User: The target is a cupin type-2 domain-containing protein from Alphaproteobacteria.

Target sequence: MTDHIPQYSWETIPERELRSGVVQKVFRGDDVLIGQTTLHPGMTTAPHSHPYEQIFMILKGRVTLHVGDQSFDCPAGTVVRIPPNVIHWADGPREEDGPALNMDVWTPLRPDYAEHTTYQTDRFSR

Starting minibinder: SSEQAEHVIDVLEQLKQEIQDGNFSKKLVLKLLKWAQKALPNLSPEERKEVKKMMQEVKELLKKQ

In silico complex, binder last:
Amino acid sequence: MTDHIPQYSWETIPERELRSGVVQKVFRGDDVLIGQTTLHPGMTTAPHSHPYEQIFMILKGRVTLHVGDQSFDCPAGTVVRIPPNVIHWADGPREEDGPALNMDVWTPLRPDYAEHTTYQTDRFSR
Amino acid sequence: SSEQAEHVIDVLEQLKQEIQDGNFSKKLVLKLLKWAQKALPNLSPEERKEVKKMMQEVKELLKKQ
Repeated sequence: MTDHIPQYSWETIPERELRSGVVQKVFRGDDVLIGQTTLHPGMTTAPHSHPYEQIFMILKGRVTLHVGDQSFDCPAGTVVRIPPNVIHWADGPREEDGPALNMDVWTPLRPDYAEHTTYQTDRFSR
Repeated sequence: SSEQAEHVIDVLEQLKQEIQDGNFSKKLVLKLLKWAQKALPNLSPEERKEVKKMMQEVKELLKKQ
């Protein structure tokens, strides 16, 4: 027996500013977290790592992604796997390219971003 | 801010570990030291002192390689 499955839309999911020029919406399953992030020209860069595997995607626009000492030119259609515990960051889009739309998938579920998924009722998040 | 200081410290701690493990890029280490240097004006005096100490520790470990 399948319980009711709620439907969500990225259009109405709450957003938050992670840092200057970086605005994110998140959605969780049990073991996976998805982020949809708008990256603005002039955004603050934030090199970091985490114990979660990340699938980095660009849906619109163009950025430069750094993973360790590799750098990737990332136009729309980019998909890159970022291994756990590797320092990575993106440079903001060039002013002439305008904002970029990024999608990220993390596994296992990252707890720090999951706290922003409370709009997905307590029953779903358990 | 304190959140900014935590990010910088976490990166510097990871660089120290990678150098000690022999699994590092000198180019990346130098790039991230430059980034940490640029972050210093945004930190409190106490945070700045702590970050500078860690940057020096990274530089010393790098020299030993």

Model: Every structure and binding outcome here is computed rather than measured, coming from a model that predicts complexes and assesses their interfaces.

User: The first candidate makes L28I/L32R in the binder. How does it fare?

Model: It is a far poorer predicted binder, so the starting design remains the baseline. Both leucines sit on the binder's second helix and rest against the target's W89, with L28 also reaching G68 and L32 reaching P47 and I87. The candidate cannot be placed reliably on the target. Arginine probably suits this greasy patch badly, though isoleucine's different branching may matter too.

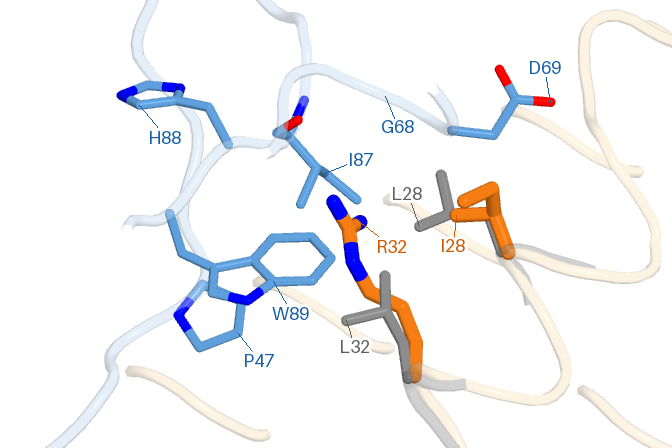
L28I/L32R is overlaid on the earlier pose near target P47, G68, I87 and W89, with old side chains gray, new ones orange and target residues blue. Here and below, any dashes link polar atoms that lie close in one sampled model; the description keeps to bonds found in a majority of the models.

User: What about Q14D/L28T?

Model: This candidate underperforms in silico and is dropped. Q14, on the first helix, hydrogen-bonds to the target's S49 and N85 backbone and touches I87, while the shorter aspartate holds none of these. T28 trades contact with G68 and W89 for hydrogen bonds to D69. The binder shifts, and its K31 finds new polar partners, which apparently do not make up for the losses.

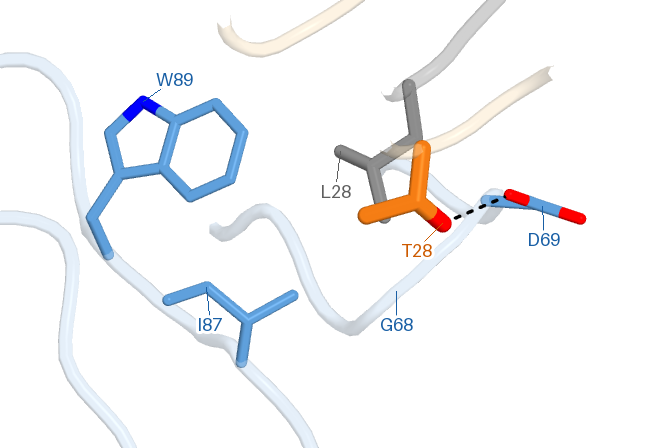
L28T is shown with target G68, D69, I87 and W89.

User: And K31M on its own?

Model: That gives a better predicted binder and becomes the baseline. K31, on the second helix, touches only the target's W89, whereas methionine also reaches H66 and D69. A flexible, uncharged side chain plausibly settles more easily against those rings. The binder's K27 now engages D69 and L28 reaches I87, while Q14 loses its contacts, suggesting that they are dispensable.

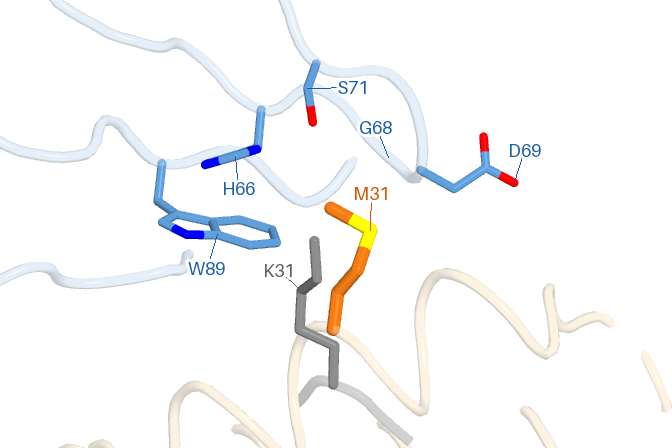
K31M is shown with target H66, D69 and W89.

User: What does S25F/K27R/L28R/L32Q do?

Model: It underperforms by a wide margin in silico, and the baseline stands. The binder's loop residue S25 and nearby K27 normally hydrogen-bond to the target's D69, while the leucines cover I87 and W89. No trustworthy arrangement emerges for the candidate. Putting charged and polar groups on the nonpolar patch is a likely cause, but the edits cannot be separated.

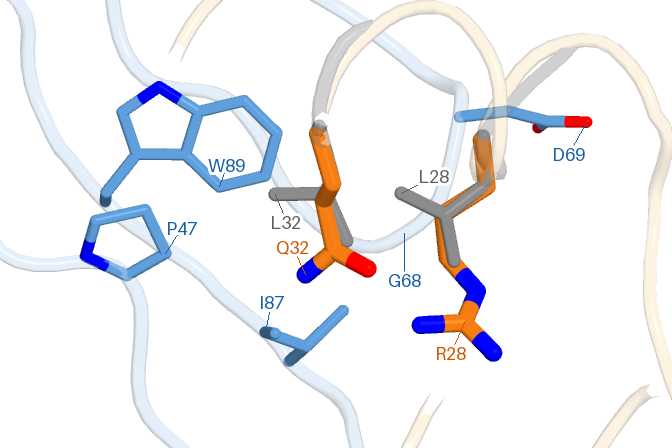
L28R/L32Q is overlaid on the earlier pose beside target P47, G68, D69, I87 and W89.

User: How does E3P/D21A compare?

Model: It outperforms the baseline in silico, and both edits carry forward. These first-helix positions make no lasting contact with the target before or after, so contacts do not explain the gain. Proline is often tolerated at the start of a helix and alanine favors helices, so an effect on the binder's own fold is conceivable.

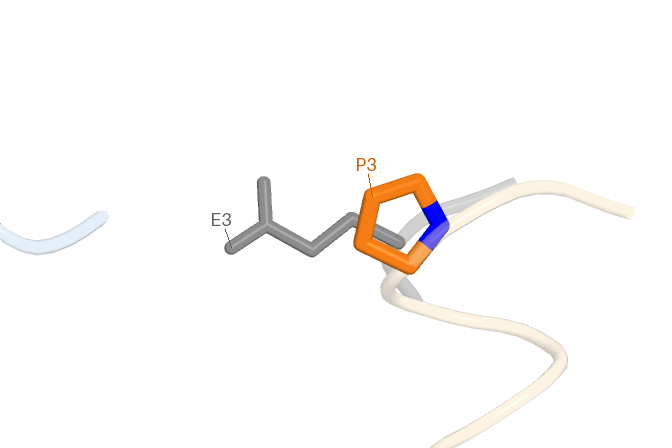
E3P is shown, with no target residue near enough to draw.

User: What happens with S25N/L32V?

Model: The candidate is a much poorer predicted binder and is set aside. N25 keeps the hydrogen bond to the target's D69, but V32 retains only W89, giving up P47 and I87. The binder's W35 also loses a hydrogen bond to the target's T45 backbone. Valine may be too short to span the patch, although the asparagine could contribute.

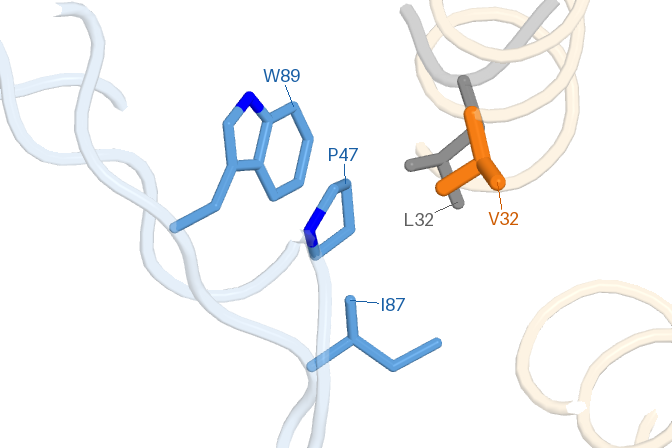
L32V is shown with target P47, I87 and W89.

User: And S1N/H7G?

Model: It performs about the same in silico, so the baseline is unchanged. Position 1 stays clear of the target. Glycine removes the hydrogen bond from H7, on the first helix, to the target's P47 backbone, and the binder's L28 and M31 lose some contacts. Meanwhile its V11 meets P47 and Q14 regains its hydrogen bonds, which may compensate.

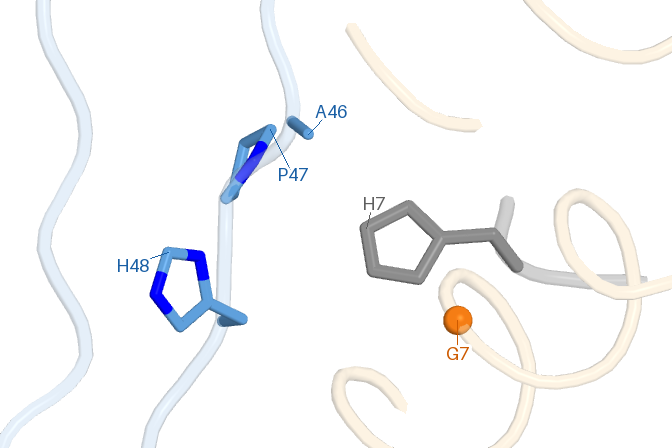
H7G is shown with target A46, P47 and H48.

User: How about S25E/K27R?

Model: This is a poorer predicted binder and is not kept. Where S25 hydrogen-bonds to the target's D69, glutamate puts a negative charge beside a negative charge. R27 still touches D69 but lacks the lysine's hydrogen bond to its backbone. Repulsion and lost hydrogen bonding are both plausible costs.

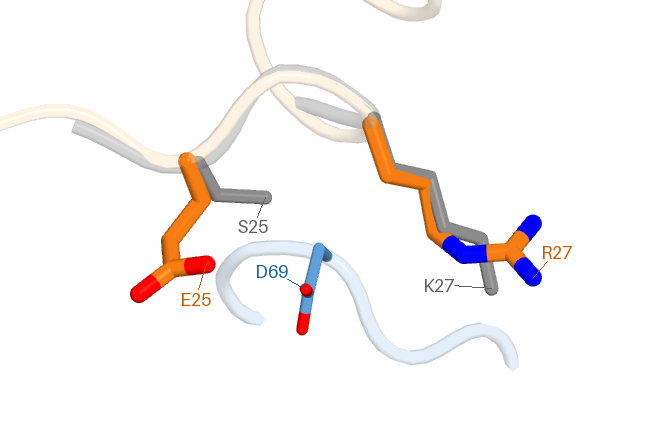
S25E/K27R is shown beside target D69.

User: What comes of Q4Y/E6Q?

Model: The pair outperforms in silico and joins the baseline. Q4, early in the first helix, only grazes the target's T44, while the larger tyrosine hydrogen-bonds to the T45 backbone. Position 6 is away from the interface either way. The new bond to this target loop is an appealing explanation, though neither edit is tested alone.

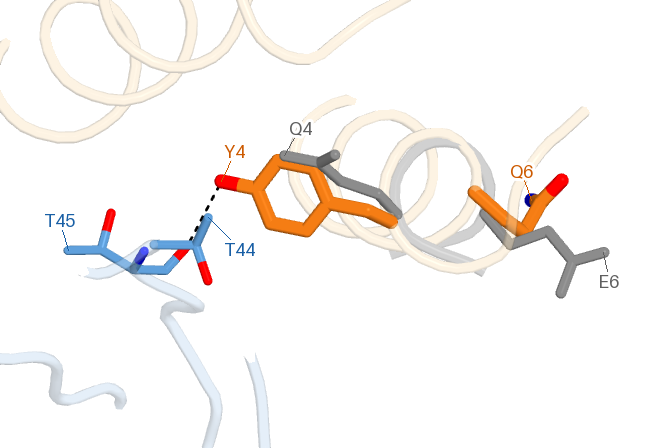
Q4Y/E6Q is shown with target T44 and T45.

User: Does K26E/L43Q make a difference?

Model: Predicted binding is essentially level, and neither edit is adopted. Position 26 on the second helix and position 43 in the following loop do not engage the target in either form, which fits the result. The binder's Y4 gains contact with the target's T44, without evident benefit.

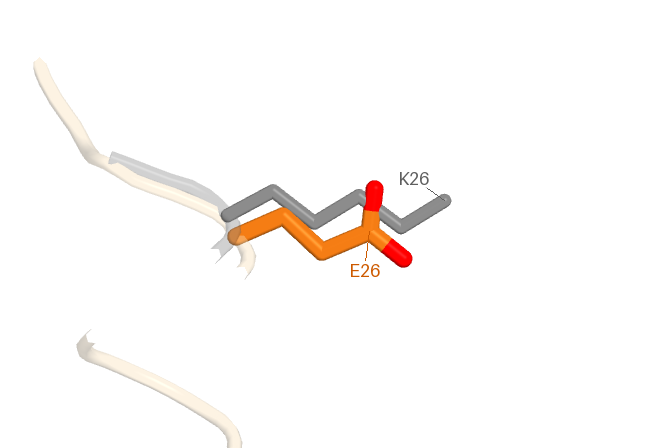
K26E is shown, with no target residue within drawing range.

User: What about L28I/W35L?

Model: It underperforms severely in silico, leaving the baseline in place. L28 lies against the target's G68, D69, I87 and W89. W35, further along the second helix, rests on P47 and hydrogen-bonds to T45. The candidate has no dependable docked position. Leucine lacks tryptophan's broad ring and hydrogen-bond donor, but L28I also appears in an earlier large loss, so either edit could be responsible.

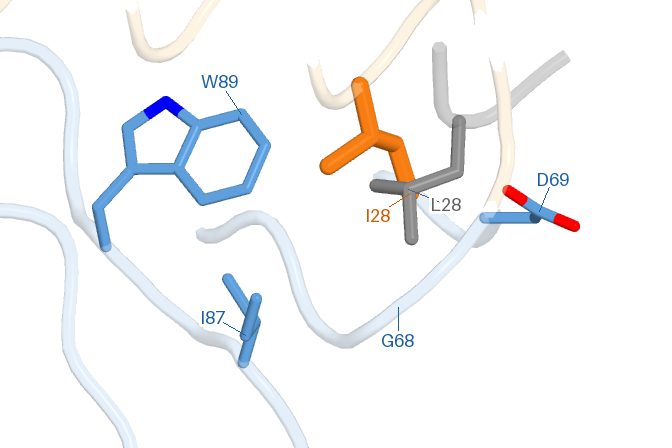
L28I is shown with target G68, D69, I87 and W89.

User: And E13N/Q37K/N42E/E46S?

Model: This candidate is a better predicted binder and becomes the baseline. N42, at the end of the second helix, only brushes the target's T44, whereas the longer glutamate lies against it and forms a hydrogen bond. The binder's Y4 also touches T44, and the other edited positions remain off the interface. A carboxylate suits threonine's hydroxyl, but the gain belongs to the set as a whole.

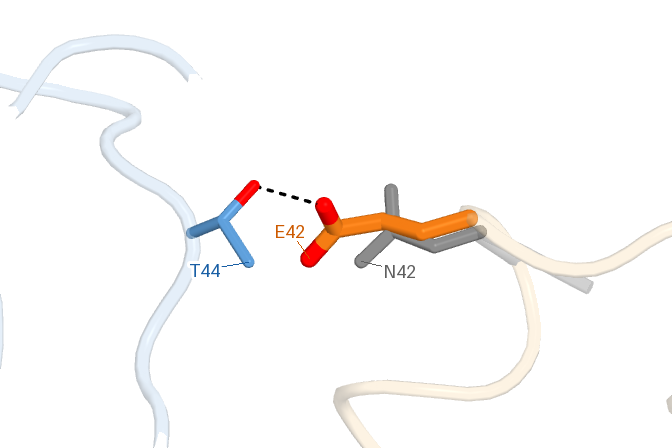
N42E is shown beside target T44.

User: How does S25N/M31S do?

Model: It underperforms the baseline in silico and is discarded. N25 again preserves the hydrogen bond to the target's D69. Serine at 31 keeps W89 but loses H66 and D69, and the binder's K27 loses its bond to the D69 backbone. Serine's short reach is the likelier problem, though S25N is never seen alone.

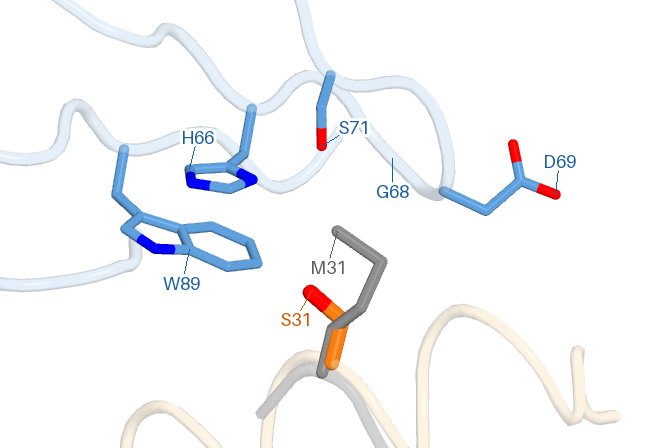
M31S is shown with target H66, D69 and W89.

User: What is the effect of W35Y/E42L?

Model: The result is a far poorer predicted binder, so W35 and E42 stay. Tyrosine keeps the target's P47 and the bond to the T45 backbone, but loses the bond to the T45 side chain. Leucine cannot hydrogen-bond to T44 and hardly reaches it. The binder's H7 and L28 lose contacts too. This suggests that the threonine loop favors well-placed polar partners.

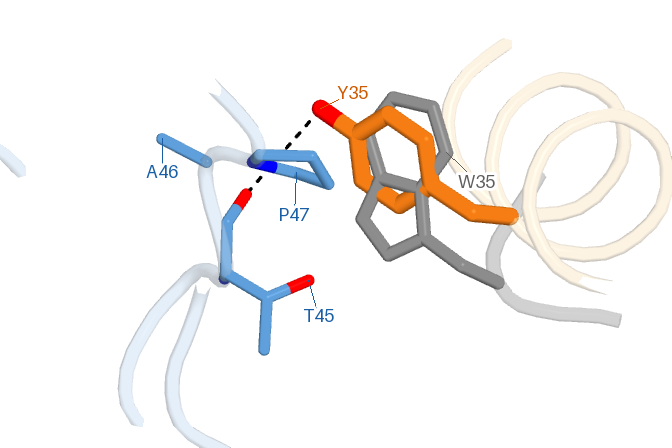
W35Y is shown with target T45, A46 and P47.

User: And P3E/H7G/M31K/P45K?

Model: That combination underperforms in silico and is left behind. Binder positions 3 and 45 stay off the target. G7 gives up the target's A46 and P47, while K31 keeps only W89, and the binder's K27 lets go of D69. This fits the earlier advantage of methionine over lysine, although the other edits may share the cost.

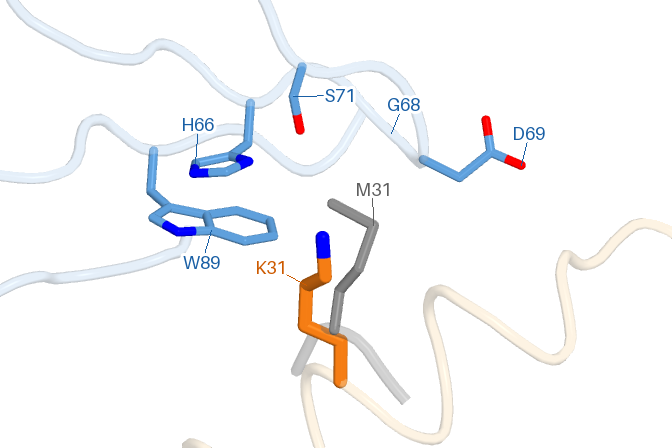
M31K is shown with target H66, D69 and W89.

User: What about H7G/M31K/M54A/Q65H?

Model: It is a poorer predicted binder, and the baseline holds. Positions 54 and 65, toward the binder's C-terminus, have no target partners. G7 and K31 lose the same contacts as before, K27 again leaves the target's D69, and Y4 loses its bond to the T45 backbone. Since H7G appears in an earlier neutral candidate, M31K is the stronger suspect.

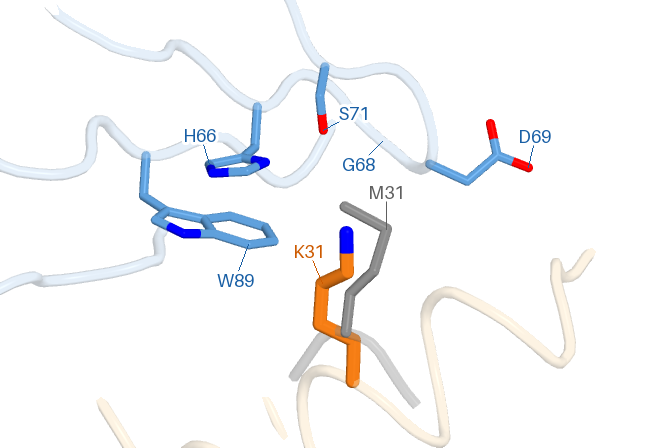
M31K is shown near target H66, G68, D69, S71 and W89.

User: How does L32F/E42W fare?

Model: It heavily underperforms in silico and is not adopted. L32 normally nestles among the target's P47, I87 and W89, and E42 hydrogen-bonds to T44. With the aromatic replacements, the predicted placement becomes unreliable. Phenylalanine may crowd the leucine's site, and tryptophan removes the carboxylate, but their separate effects are unknown.

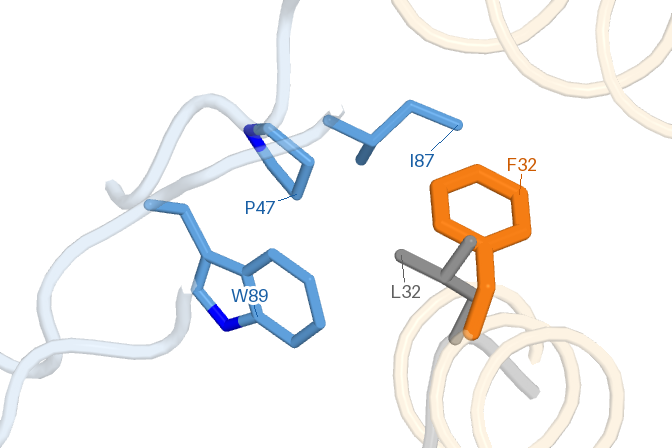
L32F is shown with target P47, I87 and W89.

User: Which design comes out best overall?

Model: The one combining E3P/Q4Y/E6Q/E13N/D21A/K31M/Q37K/N42E/E46S. It is a far better predicted binder than the start, with a confidently modelled interface.

Final sequence: SSPYAQHVIDVLNQLKQEIQAGNFSKKLVLMLLKWAKKALPELSPSERKEVKKMMQEVKELLKKQ

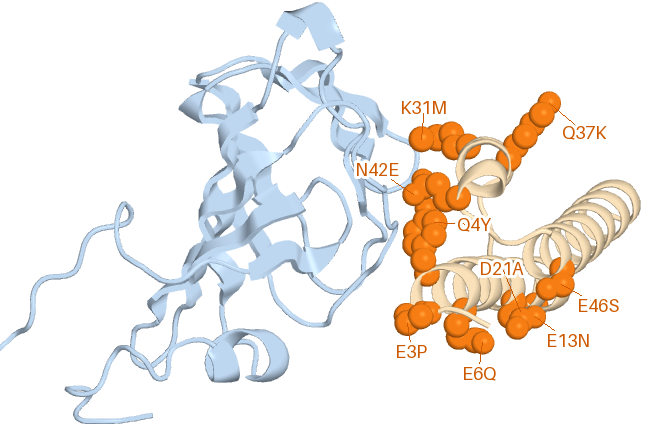
The final complex is shown with the target pale blue, the binder pale orange and side chains that differ from the start as orange spheres.

User: So what does this target want from a binder?

Model: The predictions favor a helix presenting nonpolar side chains to the target's P47, I87 and W89. That means leucines at binder positions 28 and 32, and methionine at 31 reaching toward H66 and D69. Methionine has the clearest support, since it is the only edit tested alone. Tryptophan at 35 both covers P47 and hydrogen-bonds to T45.

Around that core, they favor hydrogen-bonding partners for the target's loops. The binder's S25 and K27 meet D69, while Y4 meets the T45 backbone and E42 meets T44. H7 contacts A46 and P47 but appears less essential.

The predictions argue against a negative charge beside the target's D69, lysine or serine at binder position 31, and replacing L28, L32 or W35, even with other hydrophobic residues. Apart from lysine at 31, these cautions rest on combined edits, so the blame on any single residue remains an inference.